# Designing a minibinder for an Ltp family lipoprotein

The surface this binder covers, on an Ltp family lipoprotein from Oribacterium sinus, is built from several helices and the loops between them. Aromatic and aliphatic side chains lie among charged ones, many of them acidic. The binder has 68 residues and rests its first two helices against this surface.

Target sequence: MDSKEMSKNSVSTGKESSKEETTKPPLESLNENQAQAIQTAKDYLDTMHLSQTELLQMLSVENIDSEDAKFALEYLNIDWNQEARKKAKEYCKHKIGFSKEKLKAQLLFDHFTEEEADFAVSHINVNWIEQAEIVAKEYMEDGVISKEDLIDALMNEGFTKKEAEKASLRSFKKSK

Starting binder: MFTRPERFAIFQELLLEFLKELRKSGRRSGDDEFFDAVQSVVKDALIALIKNGSGEEVYEFMKELIEV

Modelled complex:
């Protein structure tokens, strides 16, 4: 209900120099299934960091029709580069021990696009030597005692030679 | 028995811990394609278990994977 006391009481109206906002359906045109799909997608994105493919899969698990799921994702206008970056940070926080190379590969495995994965690994603030130290600690706990073998193992994990050398040096100093 | 938010939190932690063990095993073999395939099979199995409505079965399945 508004105040139609809007002082526009004489406007002819041909002057509707408005906008070009005619491509997106108004909120009132959403049916219950579309609204449910939108809310469910938001709930998953708030609790998990998913690629577009993975989110559609989870909506299917929730019995949301594929057309409603696709509608919801378009309606939400999701920034998939940022979702990839969030996922990359999550991986690095869980002490799995990712090199930049292997982190990109894991994001591709999660069905992020190449562009999204590249964006993610280039825009997270990760100390790759610390990631290498996580992997080094596991090798040493499994019995690796040669510094040369540890450096080789770290490089096989995709760490650079400098990262592997620095992580190995630090790991042997801690194990005294 | 577990609430829905509790199941998601447990699931995420278990999956990341499982991934850690998979990566450790793959490090010694150098066969990333094989371990990617194992990860894919496990993720599909977990999704199927969740879709069929048994949060307790998912939890026990993940517990057994980690204990091995």
């Amino acid at each position: 209900m508004d105040s139609k006391e809007m002082s526009k009481n004489s406007v002819s109206t041909g002057k509707e120099s408005s906008k070009e906002e005619t491509t997106k359906p108004p909120l009132e045109s959403l049916n219950e299934n579309q609204a449910q799909a939108i809310q469910t997608a938001k709930d998953y994105l708030d609790t998990m960091h998913l690629s577009q493919t993975e989110l559609l899969q989870m909506l299917s698990v929730e019995n949301i029709d594929s057309e409603d799921a696709k509608f919801a994702l378009e309606y939400l206008n999701i920034d998939w580069n940022q979702e990839a970056r969030k996922k990359a940070k999550e991986y690095c926080k869980h002490k799995i021990g990712f090199s930049k190379e292997k982190l990109k590969a894991q994001l591709l495995f999660d069905h992020f696009t190449e562009e999204e994965a590249d964006f993610a690994v280039s825009h997270i603030n990760v100390n790759w030597i610390e990631q290498a130290e996580i992997v080094a600690k596991e090798y040493m706990e499994d019995g690796v005692i040669s510094k040369e073998d540890l450096i080789d193992a770290l490089m096989n994990e995709g760490f650079t030679k400098k990262e592997a050398e620095k992580a190995s040096l630090r790991s042997f100093k801690k194990s005294k | 028995m577990f609430t829905r938010p509790e199941r998601f939190a447990i699931f995420q932690e278990l999956l990341l811990e499982f991934l850690k063990e998979l990566r450790k095993s793959g490090r010694r073999s150098g066969d990333d394609e094989f371990f990617d395939a194992v990860q894919s099979v496990v993720k599909d199995a977990l999704i199927a278990l969740i879709k069929n409505g048994s949060g307790e079965e998912v939890y026990e399945f993940m517990k057994e994977l980690i204990e091995v």

All structures and effects on binding here come from a computer model's assessment of the interface, with nothing measured. Each mutant is compared with the parent sequence, meaning the best design so far. Replacements always refer to the binder.

## Around the target's I96 loop

What happens when R27G in helix 1 is combined with D36E in helix 2? The mutant ranks far lower, and the model cannot place it reliably. In the parent sequence, binder R27 hydrogen-bonds to the backbone of target I96 and G97, lies against V135 and Y139, and forms salt bridges with E138 and E157. Binder D36 only grazes target F109. Glycine has no side chain to do the arginine's work, which makes it the likelier cause, though the replacements are not separated.

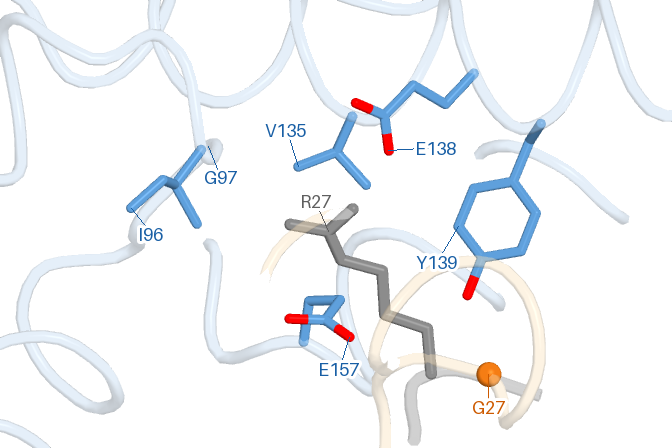
R27G laid onto the parent's pose near target I96, G97, E138 and E157, with the old side chain gray, the new residue orange and target residues blue. Only one of the repeated predictions is pictured each time, with dashes for its possible hydrogen bonds; a bond that most other predictions lack is treated as absent in the text.

How does the pair E13I and R23N, both in helix 1, fare? The ranking hardly moves. Binder position 13 gives up its hydrogen bond to target H94. The shorter N23 still touches target I96, but loses a salt bridge to E157 along with an awkward approach to the positive K102. Losing an attraction and a repulsion together may roughly balance out. The parent sequence stays.

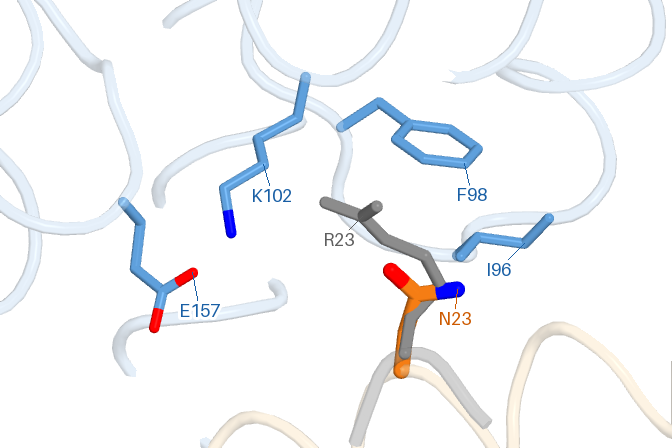
R23N with target I96, F98, K102 and E157.

What do D32R and K51W do in helix 2? They bring a predicted loss, with no dependable pose to inspect. Binder D32 normally pairs with target K102, so arginine would put positive charge against positive charge. Binder K51 rests on target V61, where tryptophan may be too bulky. Either could be responsible.

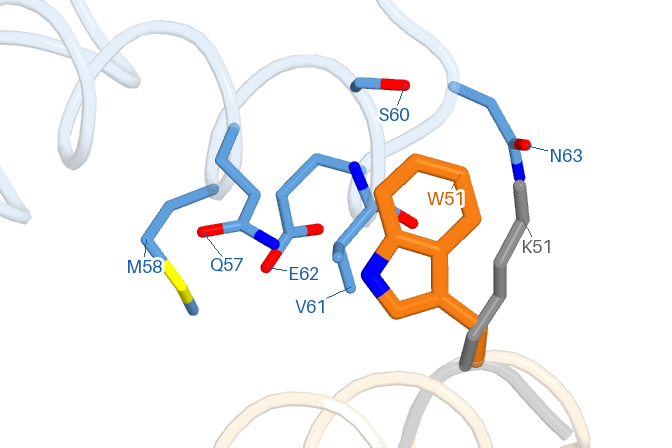
K51W laid onto the parent's pose, among target Q57, M58, V61 and E62.

Does it matter if L19I in helix 1 is joined by I66M in helix 3? The modelled interaction is about as strong as before, so neither is kept. Binder L19 nestles against target Y91, I96 and Q106, while isoleucine, branched closer to the backbone, retains only Y91. The site seems to tolerate another aliphatic residue of the same size. Binder position 66 makes no lasting contact in either form.

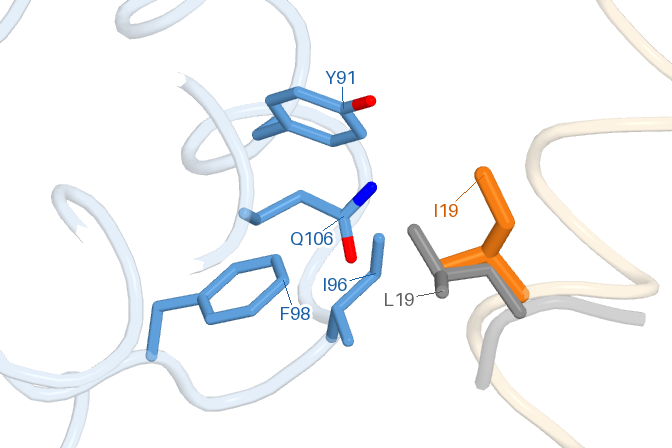
L19I beside target Y91, I96, F98 and Q106.

## Helix 2 and the acidic rim

What comes of I47L alone, in helix 2? The mutant ranks level with the parent sequence, which is retained. Binder I47 sits against target Q57, whereas leucine brushes lightly past Q57, M58 and V61. This part of the surface appears to have little preference between the two shapes.

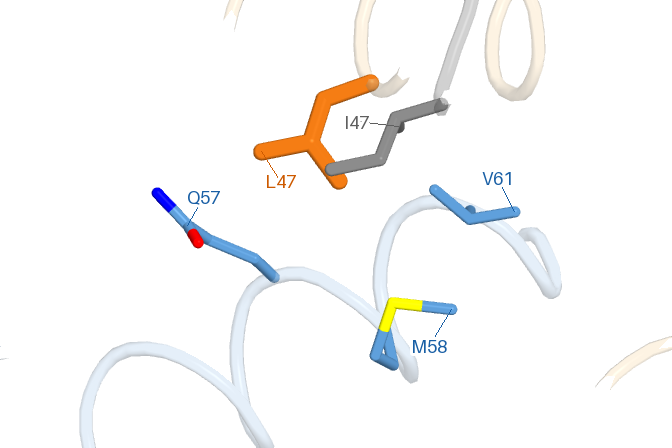
I47L facing target Q57, M58 and V61.

How does the model respond to two tyrosines, K24Y in helix 1 and S40Y in helix 2? It predicts neither a real gain nor a loss, and both are set aside. Binder K24 scarcely reaches target E138, while Y24 leans on it and hydrogen-bonds to D142. Binder Y40 meets target F109, as the serine already does. Added contacts do not always raise a design's rank.

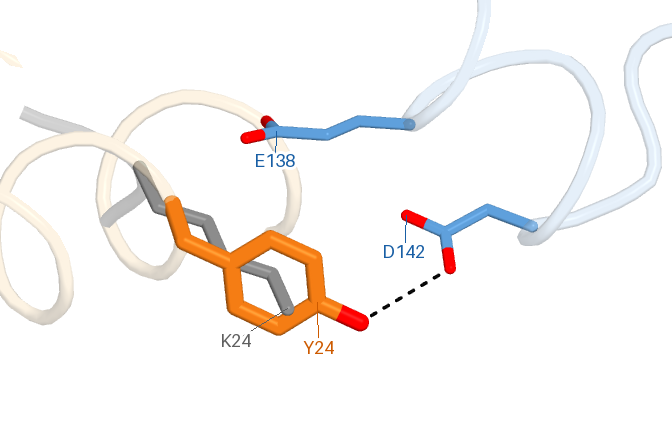
K24Y with target E138 and D142.

## The two ends of helix 1

What if R27I is the only replacement? The modelled interaction gets weaker. Isoleucine holds no steady contact, so the arginine's backbone hydrogen bonds and salt bridges all disappear. Further along the helix, binder L16 loses target E90 and binder L19 loses Y91 and I96, although binder P5 picks up target T47. This mutant isolates position 27, and suggests that the long, charged arginine helps seat the whole helix.

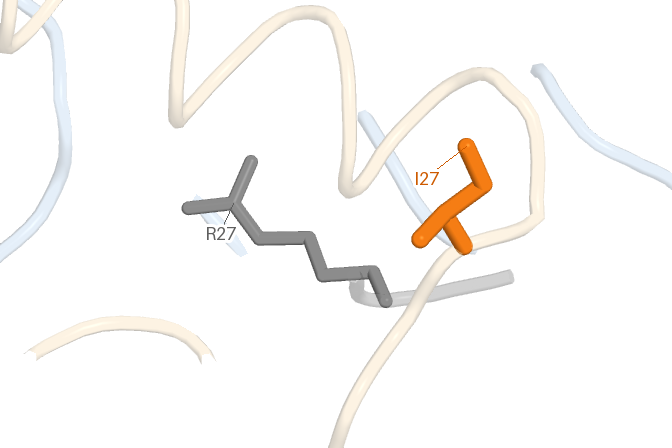
R27I with the old binder laid onto the new pose, where no target residue is near enough to be drawn.

Where do F8R and L19F, both in helix 1, leave the design? It ranks lower. Binder F8 lies on target Y44 and M48. Arginine keeps Y44 and forms salt bridges with target D43 and E62, but lets go of M48. Meanwhile, binder F19 loses the leucine's hold on target Y91, I96 and Q106. The ring may fit poorly, or charge may be a poor trade for hydrophobic contact at position 8, and this mutant cannot tell us which.

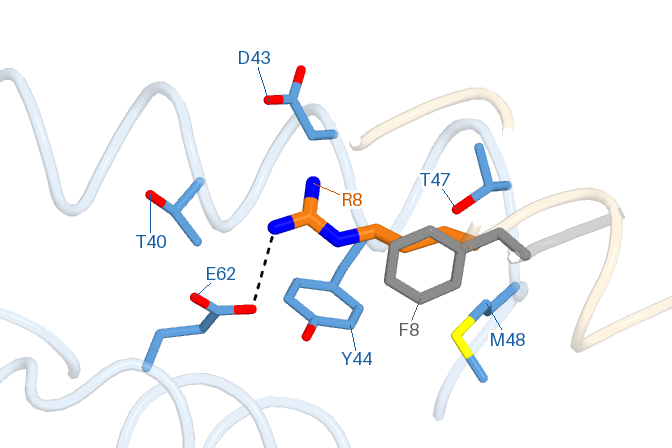
F8R among target D43, Y44, M48 and E62.

What is the effect of R27E together with G30K, in the loop after helix 1? The result is a predicted loss. Neither new side chain settles on the target, and binder L19 slips off target Y91, I96 and Q106. Glutamate would be repelled by target E138 and E157, and cannot donate the arginine's hydrogen bonds. Since glycine, isoleucine and glutamate at position 27 all accompany losses, the missing arginine is the simplest explanation.

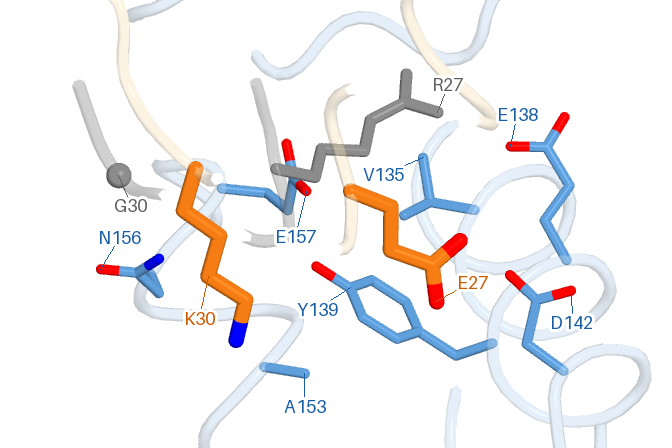
R27E and G30K near target V135, E138, Y139, D142 and E157.

## The target's F109 and M48 patches

How does E13M in helix 1 work out alongside Q39I in helix 2? The modelled interaction gets far weaker, and no convincing pose emerges. In the parent sequence, binder E13 hydrogen-bonds to target H94, while binder Q39 hydrogen-bonds to target Q106 and rests on F109. Neither hydrophobic replacement can keep those hydrogen bonds. The earlier E13I mutant loses the H94 bond without apparent cost, so suspicion falls on Q39I, though it is not tested alone.

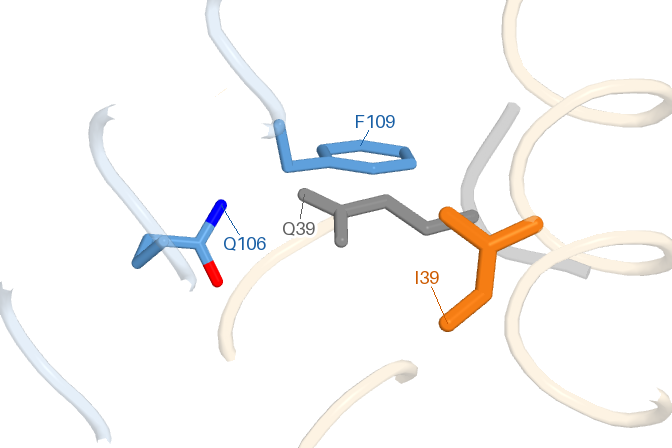
Q39I next to target Q106 and F109.

What follows from Q12N in helix 1 with D36Y in helix 2? This mutant ranks higher and becomes the parent sequence. Binder Q12 only skims target T47, M48 and E90, but the shorter asparagine fits against M48 and hydrogen-bonds to K87 and E90. Binder Y36 covers target A105 and F109, a nonpolar patch that plausibly suits a ring better than an aspartate. Binder E17 also engages target H94, while binder L19 loses target Q106 and binder K43 loses its salt bridge to E54. Both replacements look helpful, and the credit cannot be divided.

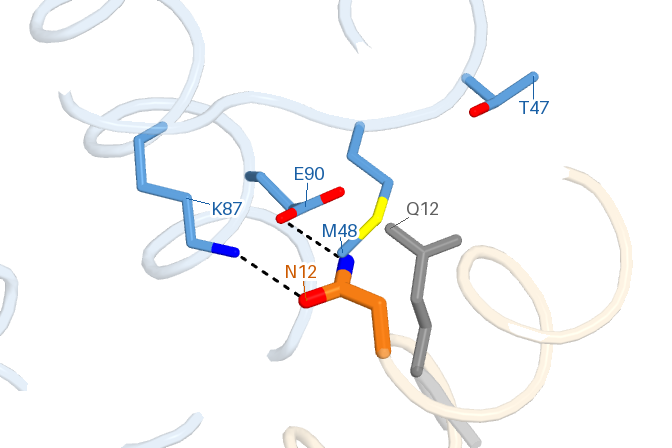
Q12N with target T47, M48, K87 and E90.

What do F8I and R23K in helix 1 make of this parent sequence? They give a predicted gain, and both are carried forward. Binder F8 contacts target Y44, M48 and M58, whereas the smaller I8 tucks against D43, Y44, T47 and M48. Nearby, binder R4 moves from target E62 to a hydrogen bond with T40 and a salt bridge with D43. Binder K23 keeps the arginine's contact with target I96 and F98 but not its salt bridge to E157, and binder N12 loses its bond to target K87. The start of helix 1 may now sit more snugly, though neither replacement is isolated.

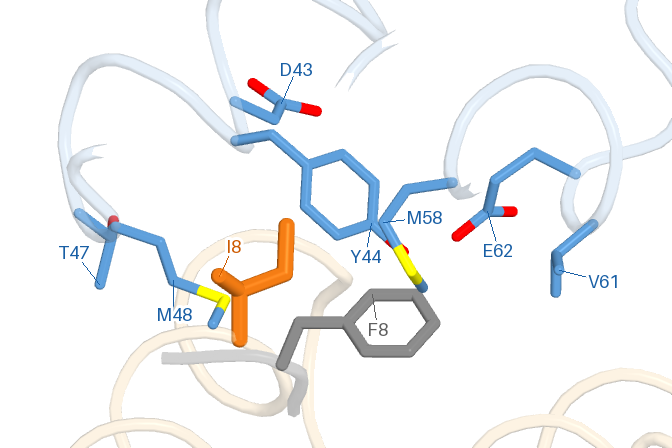
F8I among target D43, Y44, T47, M48 and M58.

## Beside target H94 and V61

Do E17D in helix 1 and K51L in helix 2 shift the ranking? It stays about the same, as does the parent sequence. Binder E17 both hydrogen-bonds to target H94 and lies against it, while the shorter aspartate keeps only hydrogen bonding. Binder L51 drops the lysine's contact with target V61. Small gains and losses elsewhere may offset these changes.

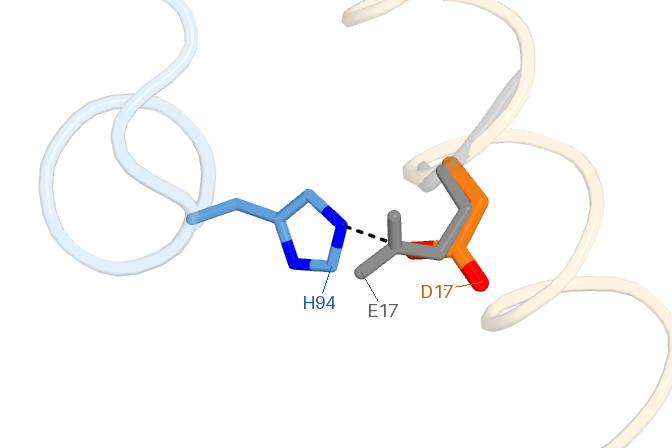
E17D beside target H94.

What about I50L by itself, in helix 2? The modelled interaction gets stronger, and the replacement joins the parent sequence. Its own contacts do not explain this, since binder I50 rests on target V61 and leucine only grazes M58 and V61. The benefit may be indirect. Binder F11 now meets target M58, N12 regains target K87 and L19 regains target Q106, although P5 loses target D43 and N12 loses a bond to the target's T47 backbone.

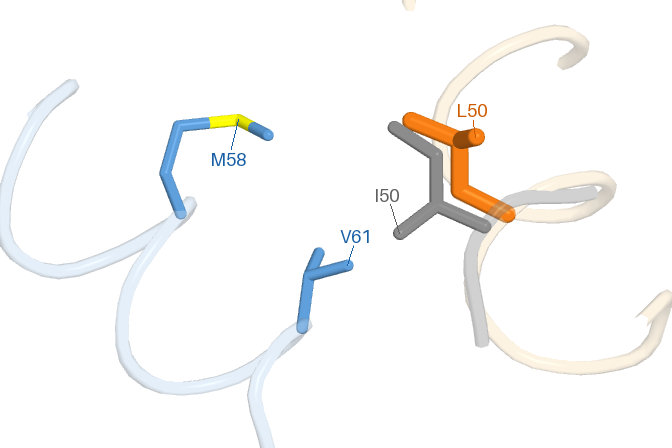
I50L with target M58 and V61.

How does E17D behave when paired with A48K in helix 2? The mutant ranks lower and is discarded. Binder D17 again hydrogen-bonds to target H94 without lying against it. Binder position 48 has no stable contact as alanine or lysine, yet binder F11 loses target M58 while P5 regains target D43. The earlier E17D mutant is neutral, so A48K may be acting indirectly, but the backgrounds differ and the cause remains uncertain.

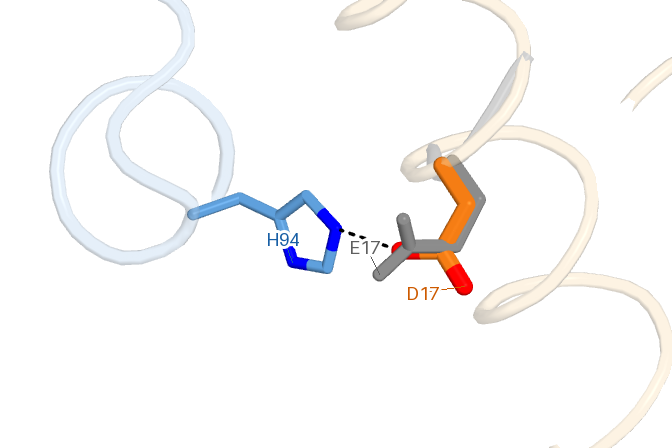
E17D next to target H94.

## The whole interface

The best design carries F8I, Q12N, R23K, D36Y and I50L. It ranks far higher than the starting binder, and its interface is predicted with confidence.

Final binder: MFTRPERIAIFNELLLEFLKELKKSGRRSGDDEFFYAVQSVVKDALIALLKNGSGEEVYEFMKELIEV

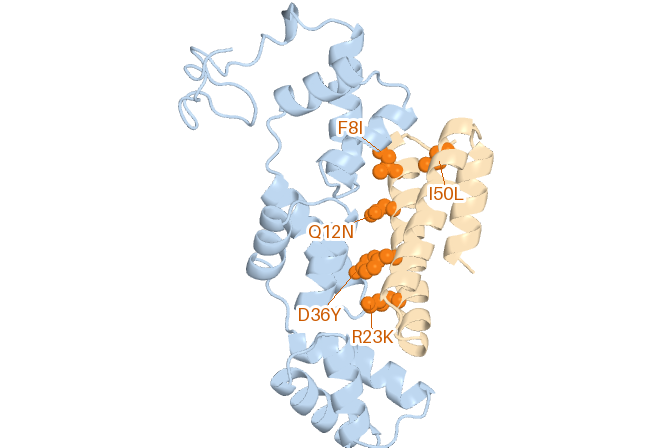
The final complex, with the target pale blue, the binder pale orange and side chains that differ from the start shown as orange spheres.

The predictions most clearly favor arginine at binder position 27, where it reaches the target's I96 and G97 backbone and the acidic E138 and E157. Along the rest of binder helix 1, they favor a mid-sized aliphatic residue at 19 against target Y91 and I96, and hydrophobic residues at 8 and 11 around target M48. Asparagine at 12, bonding to target K87 and E90, and lysine at 23, against the target's loop, each belong to a pair with a predicted gain.

On binder helix 2, the favored pattern is an acid at 32 opposite target K102, tyrosine at 36 on target F109, glutamine at 39 bonding to target Q106, and leucine at 50. Lysine at 43 supplies salt bridges to target E54 and D110.

Above all, the predictions argue against giving up binder R27. With less certainty, because each comes in a pair, they also warn against reversing the charge at 32, making 39 hydrophobic, putting a positive residue at 8 or 48, and placing a large ring at 19 or 51.